Researcher: The target is a DUF4852 domain-containing protein from Rhizobium: MTVFDTKKIYIGLAAACILAGSTLASAAADFSYNALLPVYLKLDRTLMPDDIVDGYMETYRPEVWSRFRDDEFELQEKREETLQILKDAIAAANPDEVFTIQTRFEFGDYNFESEKFDFQPLEEGLYFNVDQCCTSLPRQLKVFFANPKIIDGIPMEKAKAKAFLNARKSSYGTVDRVVLAKVNIRMKEVRSRGEMVAEIQEMQLYDREGRSLIMKLEGAQETAVSQ

The starting nanobody, numbered sequentially, is: QVQLQESGGGLVQPGGSLRLSCAASGFTISEYTMNWVRQAPEKGLEWVSAIIGDGILLYYKDSVKGRFTVSRDNAKNTLYLQMNSLKPEDAAQYYCAKGAHRSRRAYHYRGQGTQVTVSS

Modeller: All structures and binding outcomes here are computed predictions, not measurements.

Researcher: What happens on changing the binder's glycine 53 to arginine, in CDR2?

Modeller: The design is predicted to bind far more weakly, so the starting sequence remains our template. Gly53 just grazes the target's Thr103 and Arg104, and with arginine the binder cannot be placed reliably. A long, positive side chain probably finds no room beside Arg104.

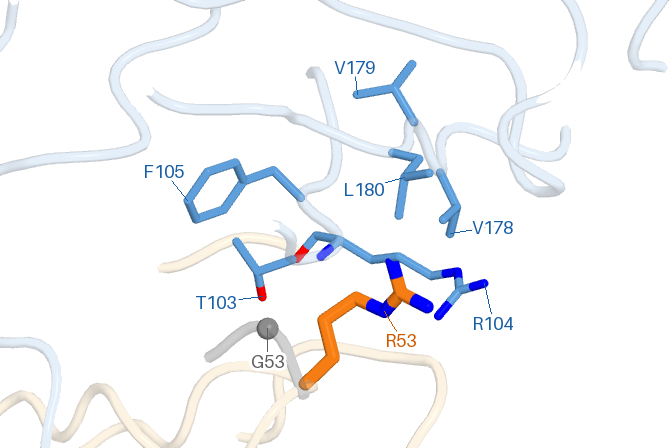
Glycine 53 to arginine, overlaid on the template's pose, with the old residue gray, the new orange, and target residues including Thr103 and Arg104 blue. The close-ups each come from a single predicted structure, whose polar contacts are dashed; some don't hold up in repeat predictions, and the text doesn't count them.

Researcher: And leucine 57 to glycine, in the same loop?

Modeller: Predicted binding is much tighter, and this becomes the template. Leu57 rests against the target's Phe105, Leu122, Tyr127 and Phe128, whereas glycine only skims that surface. The binder's Asp54 also loses a backbone hydrogen bond to target Thr103. These losses don't explain the gain; perhaps glycine relieves crowding or backbone strain.

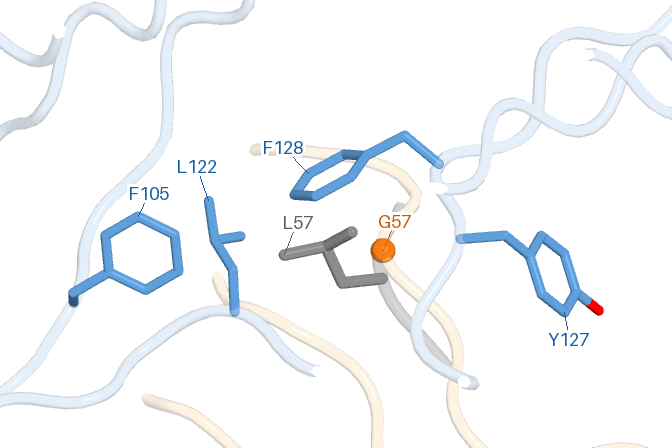
Leucine 57 to glycine, beside target Phe105, Leu122, Tyr127 and Phe128.

Researcher: What about glycine 99 to arginine, in CDR3?

Modeller: That is predicted to be harmful, so glycine stays. Like glycine, arginine hardly engages target Glu106, and it only brushes Glu123. Other CDR3 contacts form, but the binder's Tyr59 loses its hydrogen bond to Glu123, and its Arg105 loses a salt bridge to target Asp109. The bulk seems to rearrange the loop.

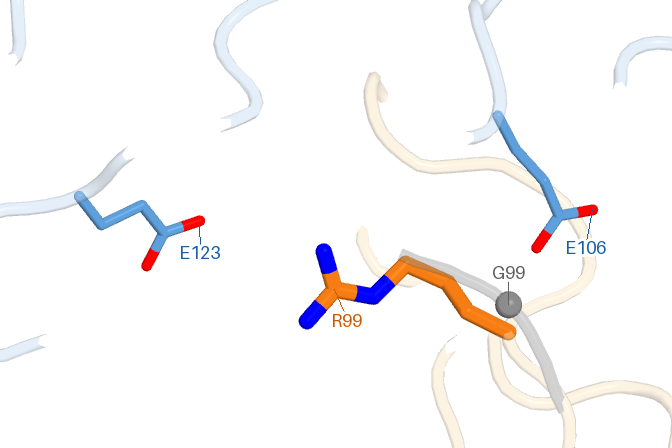
Glycine 99 to arginine, near target Glu106 and Glu123.

Researcher: Suppose CDR2 takes isoleucine 56 to glycine together with glycine 57 to leucine?

Modeller: The pair is expected to bind more weakly than the template. Position 56 loses its backbone hydrogen bond to target Asn129, while Leu57 lies against target Ile101, Thr103 and Phe128. Either the lost bond or the restored bulk could be responsible.

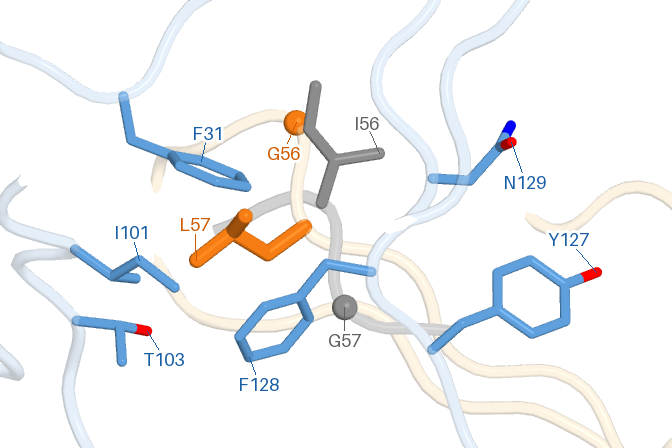
Isoleucine 56 to glycine and glycine 57 to leucine, with target Ile101, Thr103, Phe128 and Asn129.

Researcher: How does isoleucine 52 to alanine fare, also in CDR2?

Modeller: It is predicted to be very harmful. Ile52 contacts the target's Phe105 and Leu126, but alanine reaches only Phe105, and binder Tyr59 shifts its contacts. This hydrophobic patch apparently needs a larger nonpolar side chain to cover it.

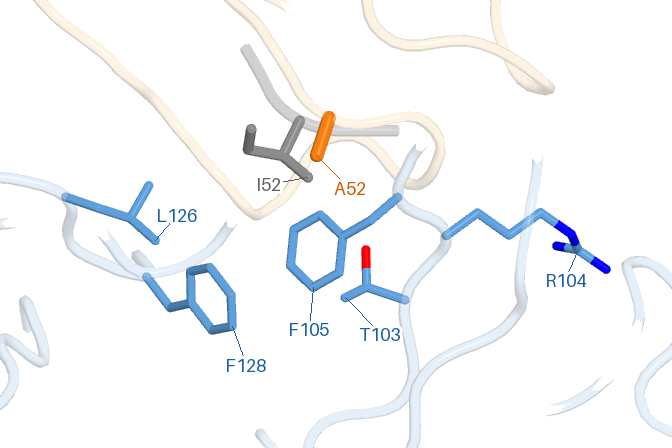
Isoleucine 52 to alanine, facing target Phe105, Leu126 and Phe128.

Researcher: And glycine 53 to leucine with isoleucine 56 to valine?

Modeller: Much weaker binding is predicted. The template has Gly53 near target Thr103 and Ile56 bonded to target Asn129, but this design yields no dependable arrangement. Crowding at 53 would fit the arginine result, though valine's share cannot be separated.

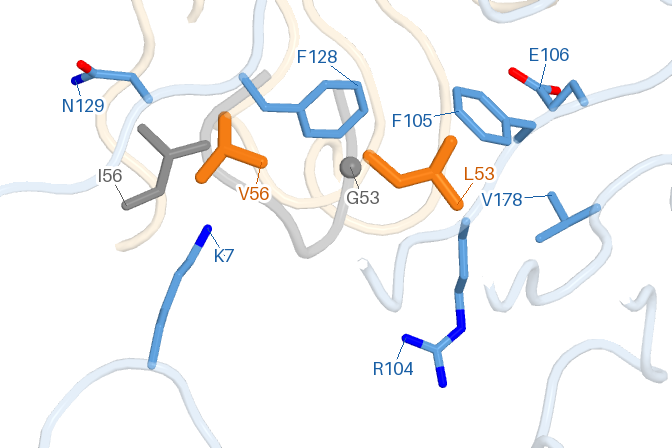
Glycine 53 to leucine and isoleucine 56 to valine, with target Arg104, Phe105, Phe128 and Asn129.

Researcher: What of tyrosine 32 to alanine in CDR1, plus aspartate 54 to phenylalanine in CDR2?

Modeller: Together they are predicted to be very harmful. Tyr32 sits against the target's Glu106 and Val178 and hydrogen-bonds to Arg208; alanine merely grazes Glu106. Phe54 still touches target Arg104 but cannot make aspartate's salt bridge. Both losses plausibly matter.

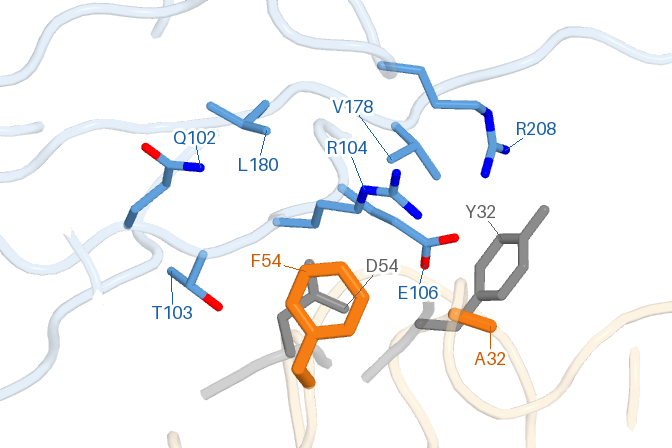
Tyrosine 32 to alanine and aspartate 54 to phenylalanine, among target Arg104, Glu106, Val178 and Arg208.

Researcher: What does tyrosine 32 to arginine do by itself?

Modeller: This design is predicted to bind more weakly. Arginine keeps contact with target Val178 and forms a salt bridge with Glu106, but trades the hydrogen bond to target Arg208 for a close approach of positive charges. That repulsion may outweigh the new attraction.

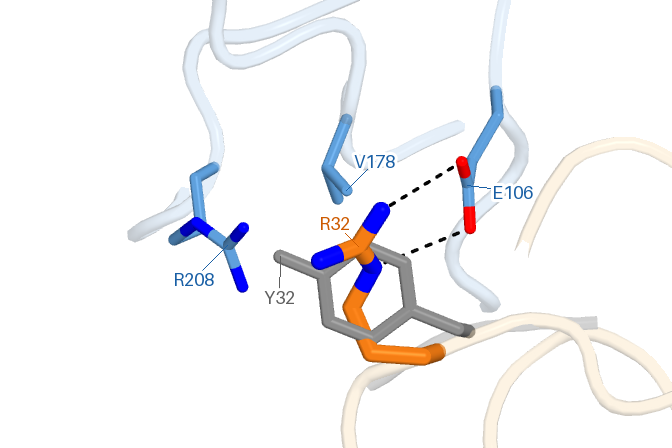
Tyrosine 32 to arginine, beside target Glu106, Val178 and Arg208.

Researcher: And glycine 57 to methionine?

Modeller: Modelled binding is far weaker. Methionine reaches the target's Phe105, Leu122, Leu126 and Phe128, where glycine makes little contact. As with leucine, more hydrophobic contact comes with a poorer prediction, suggesting that fitting a large side chain here costs more than it returns.

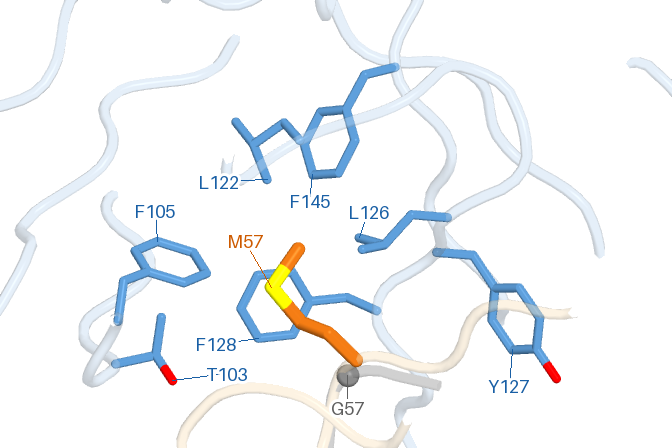
Glycine 57 to methionine, with target Phe105, Leu122, Leu126 and Phe128.

Researcher: How about glycine 55 to aspartate, nearby in CDR2?

Modeller: It is predicted to be harmless, with no real gain, so the template stands. Gly55 has no lasting contact, while aspartate meets target Ile101, Gln102 and Phe128 and hydrogen-bonds to the Gln102 backbone. The cost of stripping water from its charge may cancel that benefit.

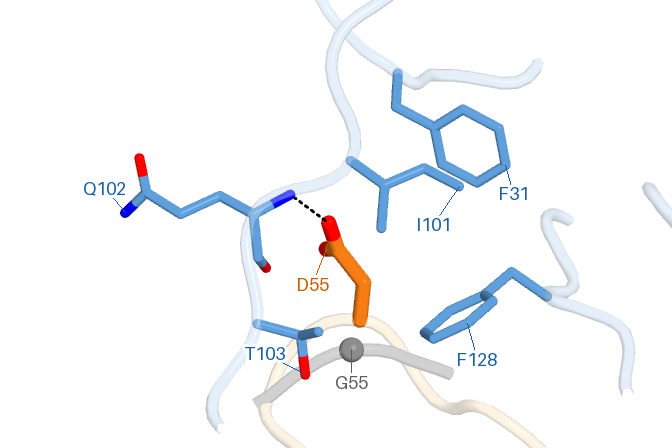
Glycine 55 to aspartate, near target Ile101, Gln102 and Phe128.

Researcher: In CDR3, what follows from arginine 105 to asparagine?

Modeller: Predicted binding is about the same, and arginine stays. Arg105 forms a salt bridge with target Asp109 but also lies against the like-charged target Arg177. Asparagine gives up both, while the binder's own Arg104 pairs with Asp109, possibly compensating.

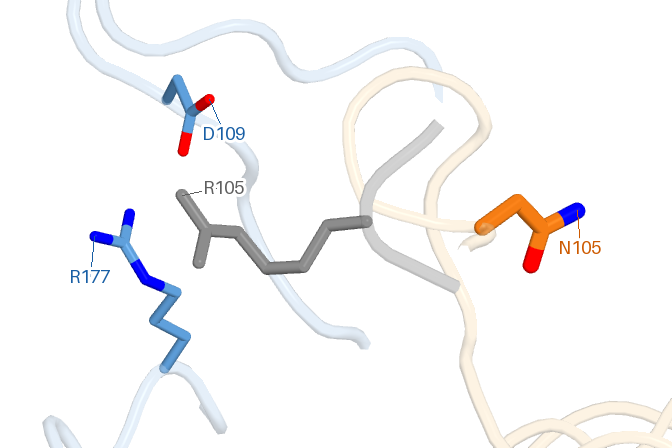
Arginine 105 to asparagine, with target Asp109 and Arg177.

Researcher: And aspartate 54 to serine combined with glycine 99 to lysine?

Modeller: The combination is predicted to be harmful. Position 54 exchanges its salt bridge to target Arg104 for a backbone hydrogen bond to Thr103. Lys99 scarcely meets target Glu106, and as with Arg99, binder Tyr59 and Arg105 lose their bonds to target Glu123 and Asp109. Neither substitution can be blamed alone.

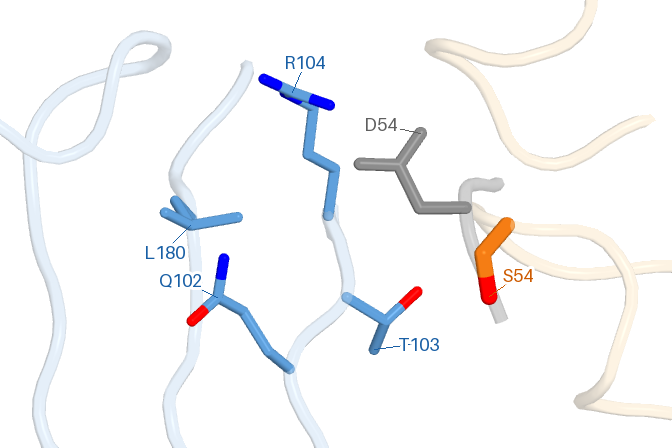
Aspartate 54 to serine, beside target Thr103 and Arg104.

Researcher: What about arginine 105 to tyrosine?

Modeller: This substitution is predicted to be harmless but no improvement, and it is not kept. Tyrosine touches and hydrogen-bonds to target Asp109, replacing the salt bridge without putting a charge near target Arg177. Those effects may balance.

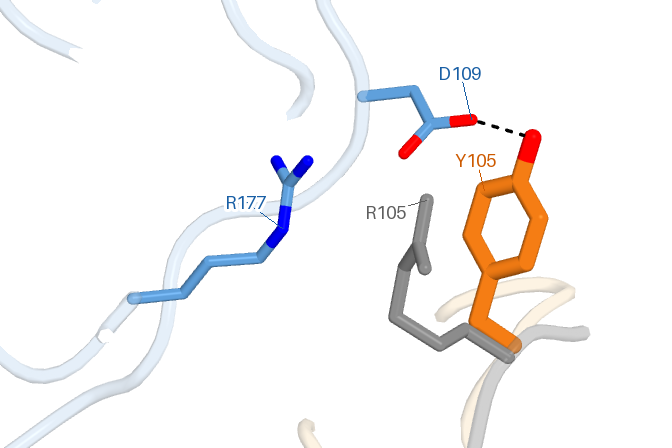
Arginine 105 to tyrosine, near target Asp109 and Arg177.

Researcher: Back in CDR2, how does tyrosine 59 to asparagine fare?

Modeller: The design is predicted to bind more tightly and becomes the template. Tyrosine's contacts with target Glu123 give way to a hydrogen bond with the Glu124 backbone, while contact with Gly125 and Leu126 persists. The compact amide may fit this target loop better.

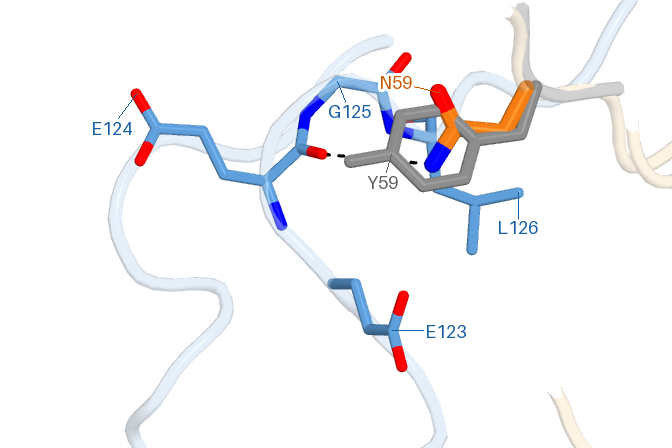
Tyrosine 59 to asparagine, along target Glu123, Glu124, Gly125 and Leu126.

Researcher: And alanine 100 to proline with serine 103 to aspartate, in CDR3?

Modeller: The pair is predicted to be helpful, and both enter the template. Proline leans on target Glu106, where alanine makes a backbone hydrogen bond. Asp103, like serine, only brushes the region around target Gly108, and binder Arg104 gains contact with target Asp109. Proline might stiffen the loop, but the contributions aren't isolated.

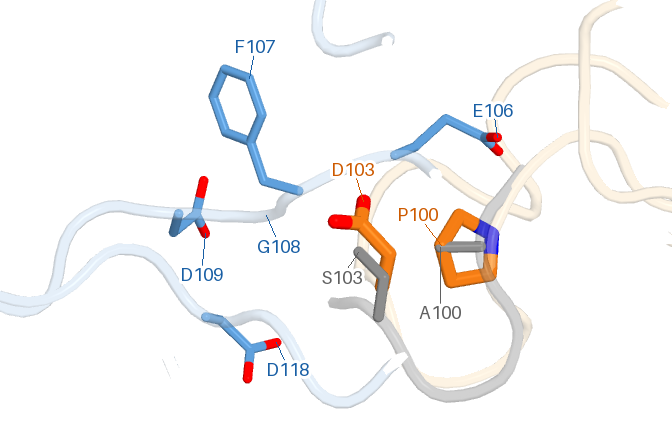
Alanine 100 to proline and serine 103 to aspartate, with target Glu106, Gly108 and Asp109.

Researcher: What does arginine 102 to histidine do in that loop?

Modeller: Essentially no change in binding is predicted, so arginine stays. Arg102 hydrogen-bonds to target Gln120 and forms a salt bridge with Glu123, which histidine hardly reaches. The contacts don't explain why that loss is tolerated.

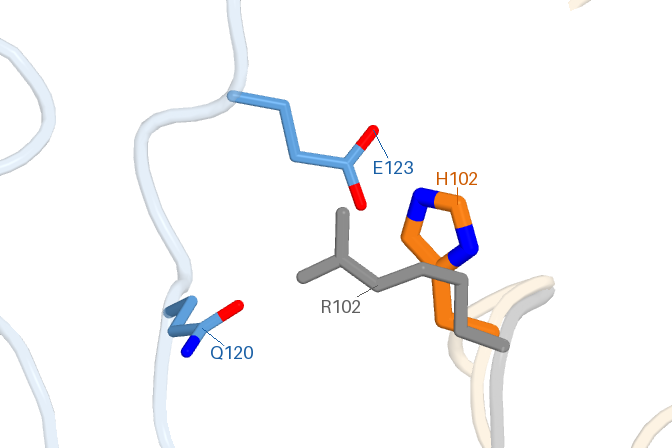
Arginine 102 to histidine, beside target Gln120 and Glu123.

Researcher: Which design is best overall?

Modeller: The current template, predicted to bind far more tightly than the start. It carries leucine 57 to glycine, tyrosine 59 to asparagine, alanine 100 to proline and serine 103 to aspartate: QVQLQESGGGLVQPGGSLRLSCAASGFTISEYTMNWVRQAPEKGLEWVSAIIGDGIGLNYKDSVKGRFTVSRDNAKNTLYLQMNSLKPEDAAQYYCAKGPHRDRRAYHYRGQGTQVTVSS

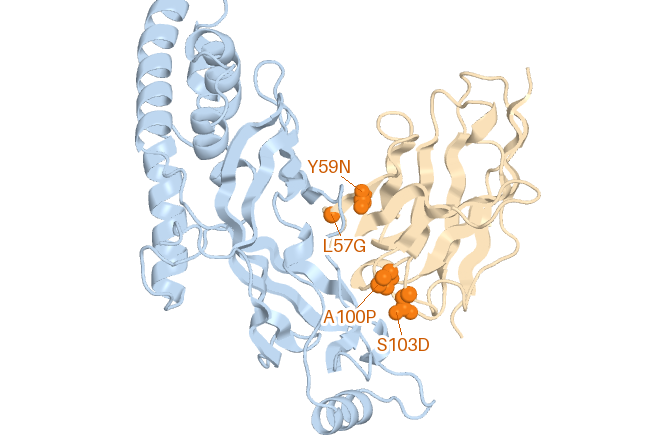
The final complex, with the target pale blue, the binder pale orange and the substituted side chains as orange spheres.

Researcher: So what does this target want from a binder?

Modeller: The predictions favor a CDR2 whose backbone at 56 and 58 pairs with the target strand at Asn129 and Tyr127. They prefer hydrophobic Ile52 over target Phe105 and Leu126, glycines at 53 and 57, and a small amide at 59. In CDR1, Glu31 and Tyr32 engage target Arg208, with the neutral aromatic preferred to arginine at 32. In CDR3, Pro100 and Asp103 are favored as a pair, while 102 and 105 tolerate the replacements tried. Keeping binder Asp54 looks prudent, though that rests on paired substitutions.

The predictions argue against bulk at binder positions 53, 57 and 99, shrinking residue 52, and placing a positive charge beside target Arg208.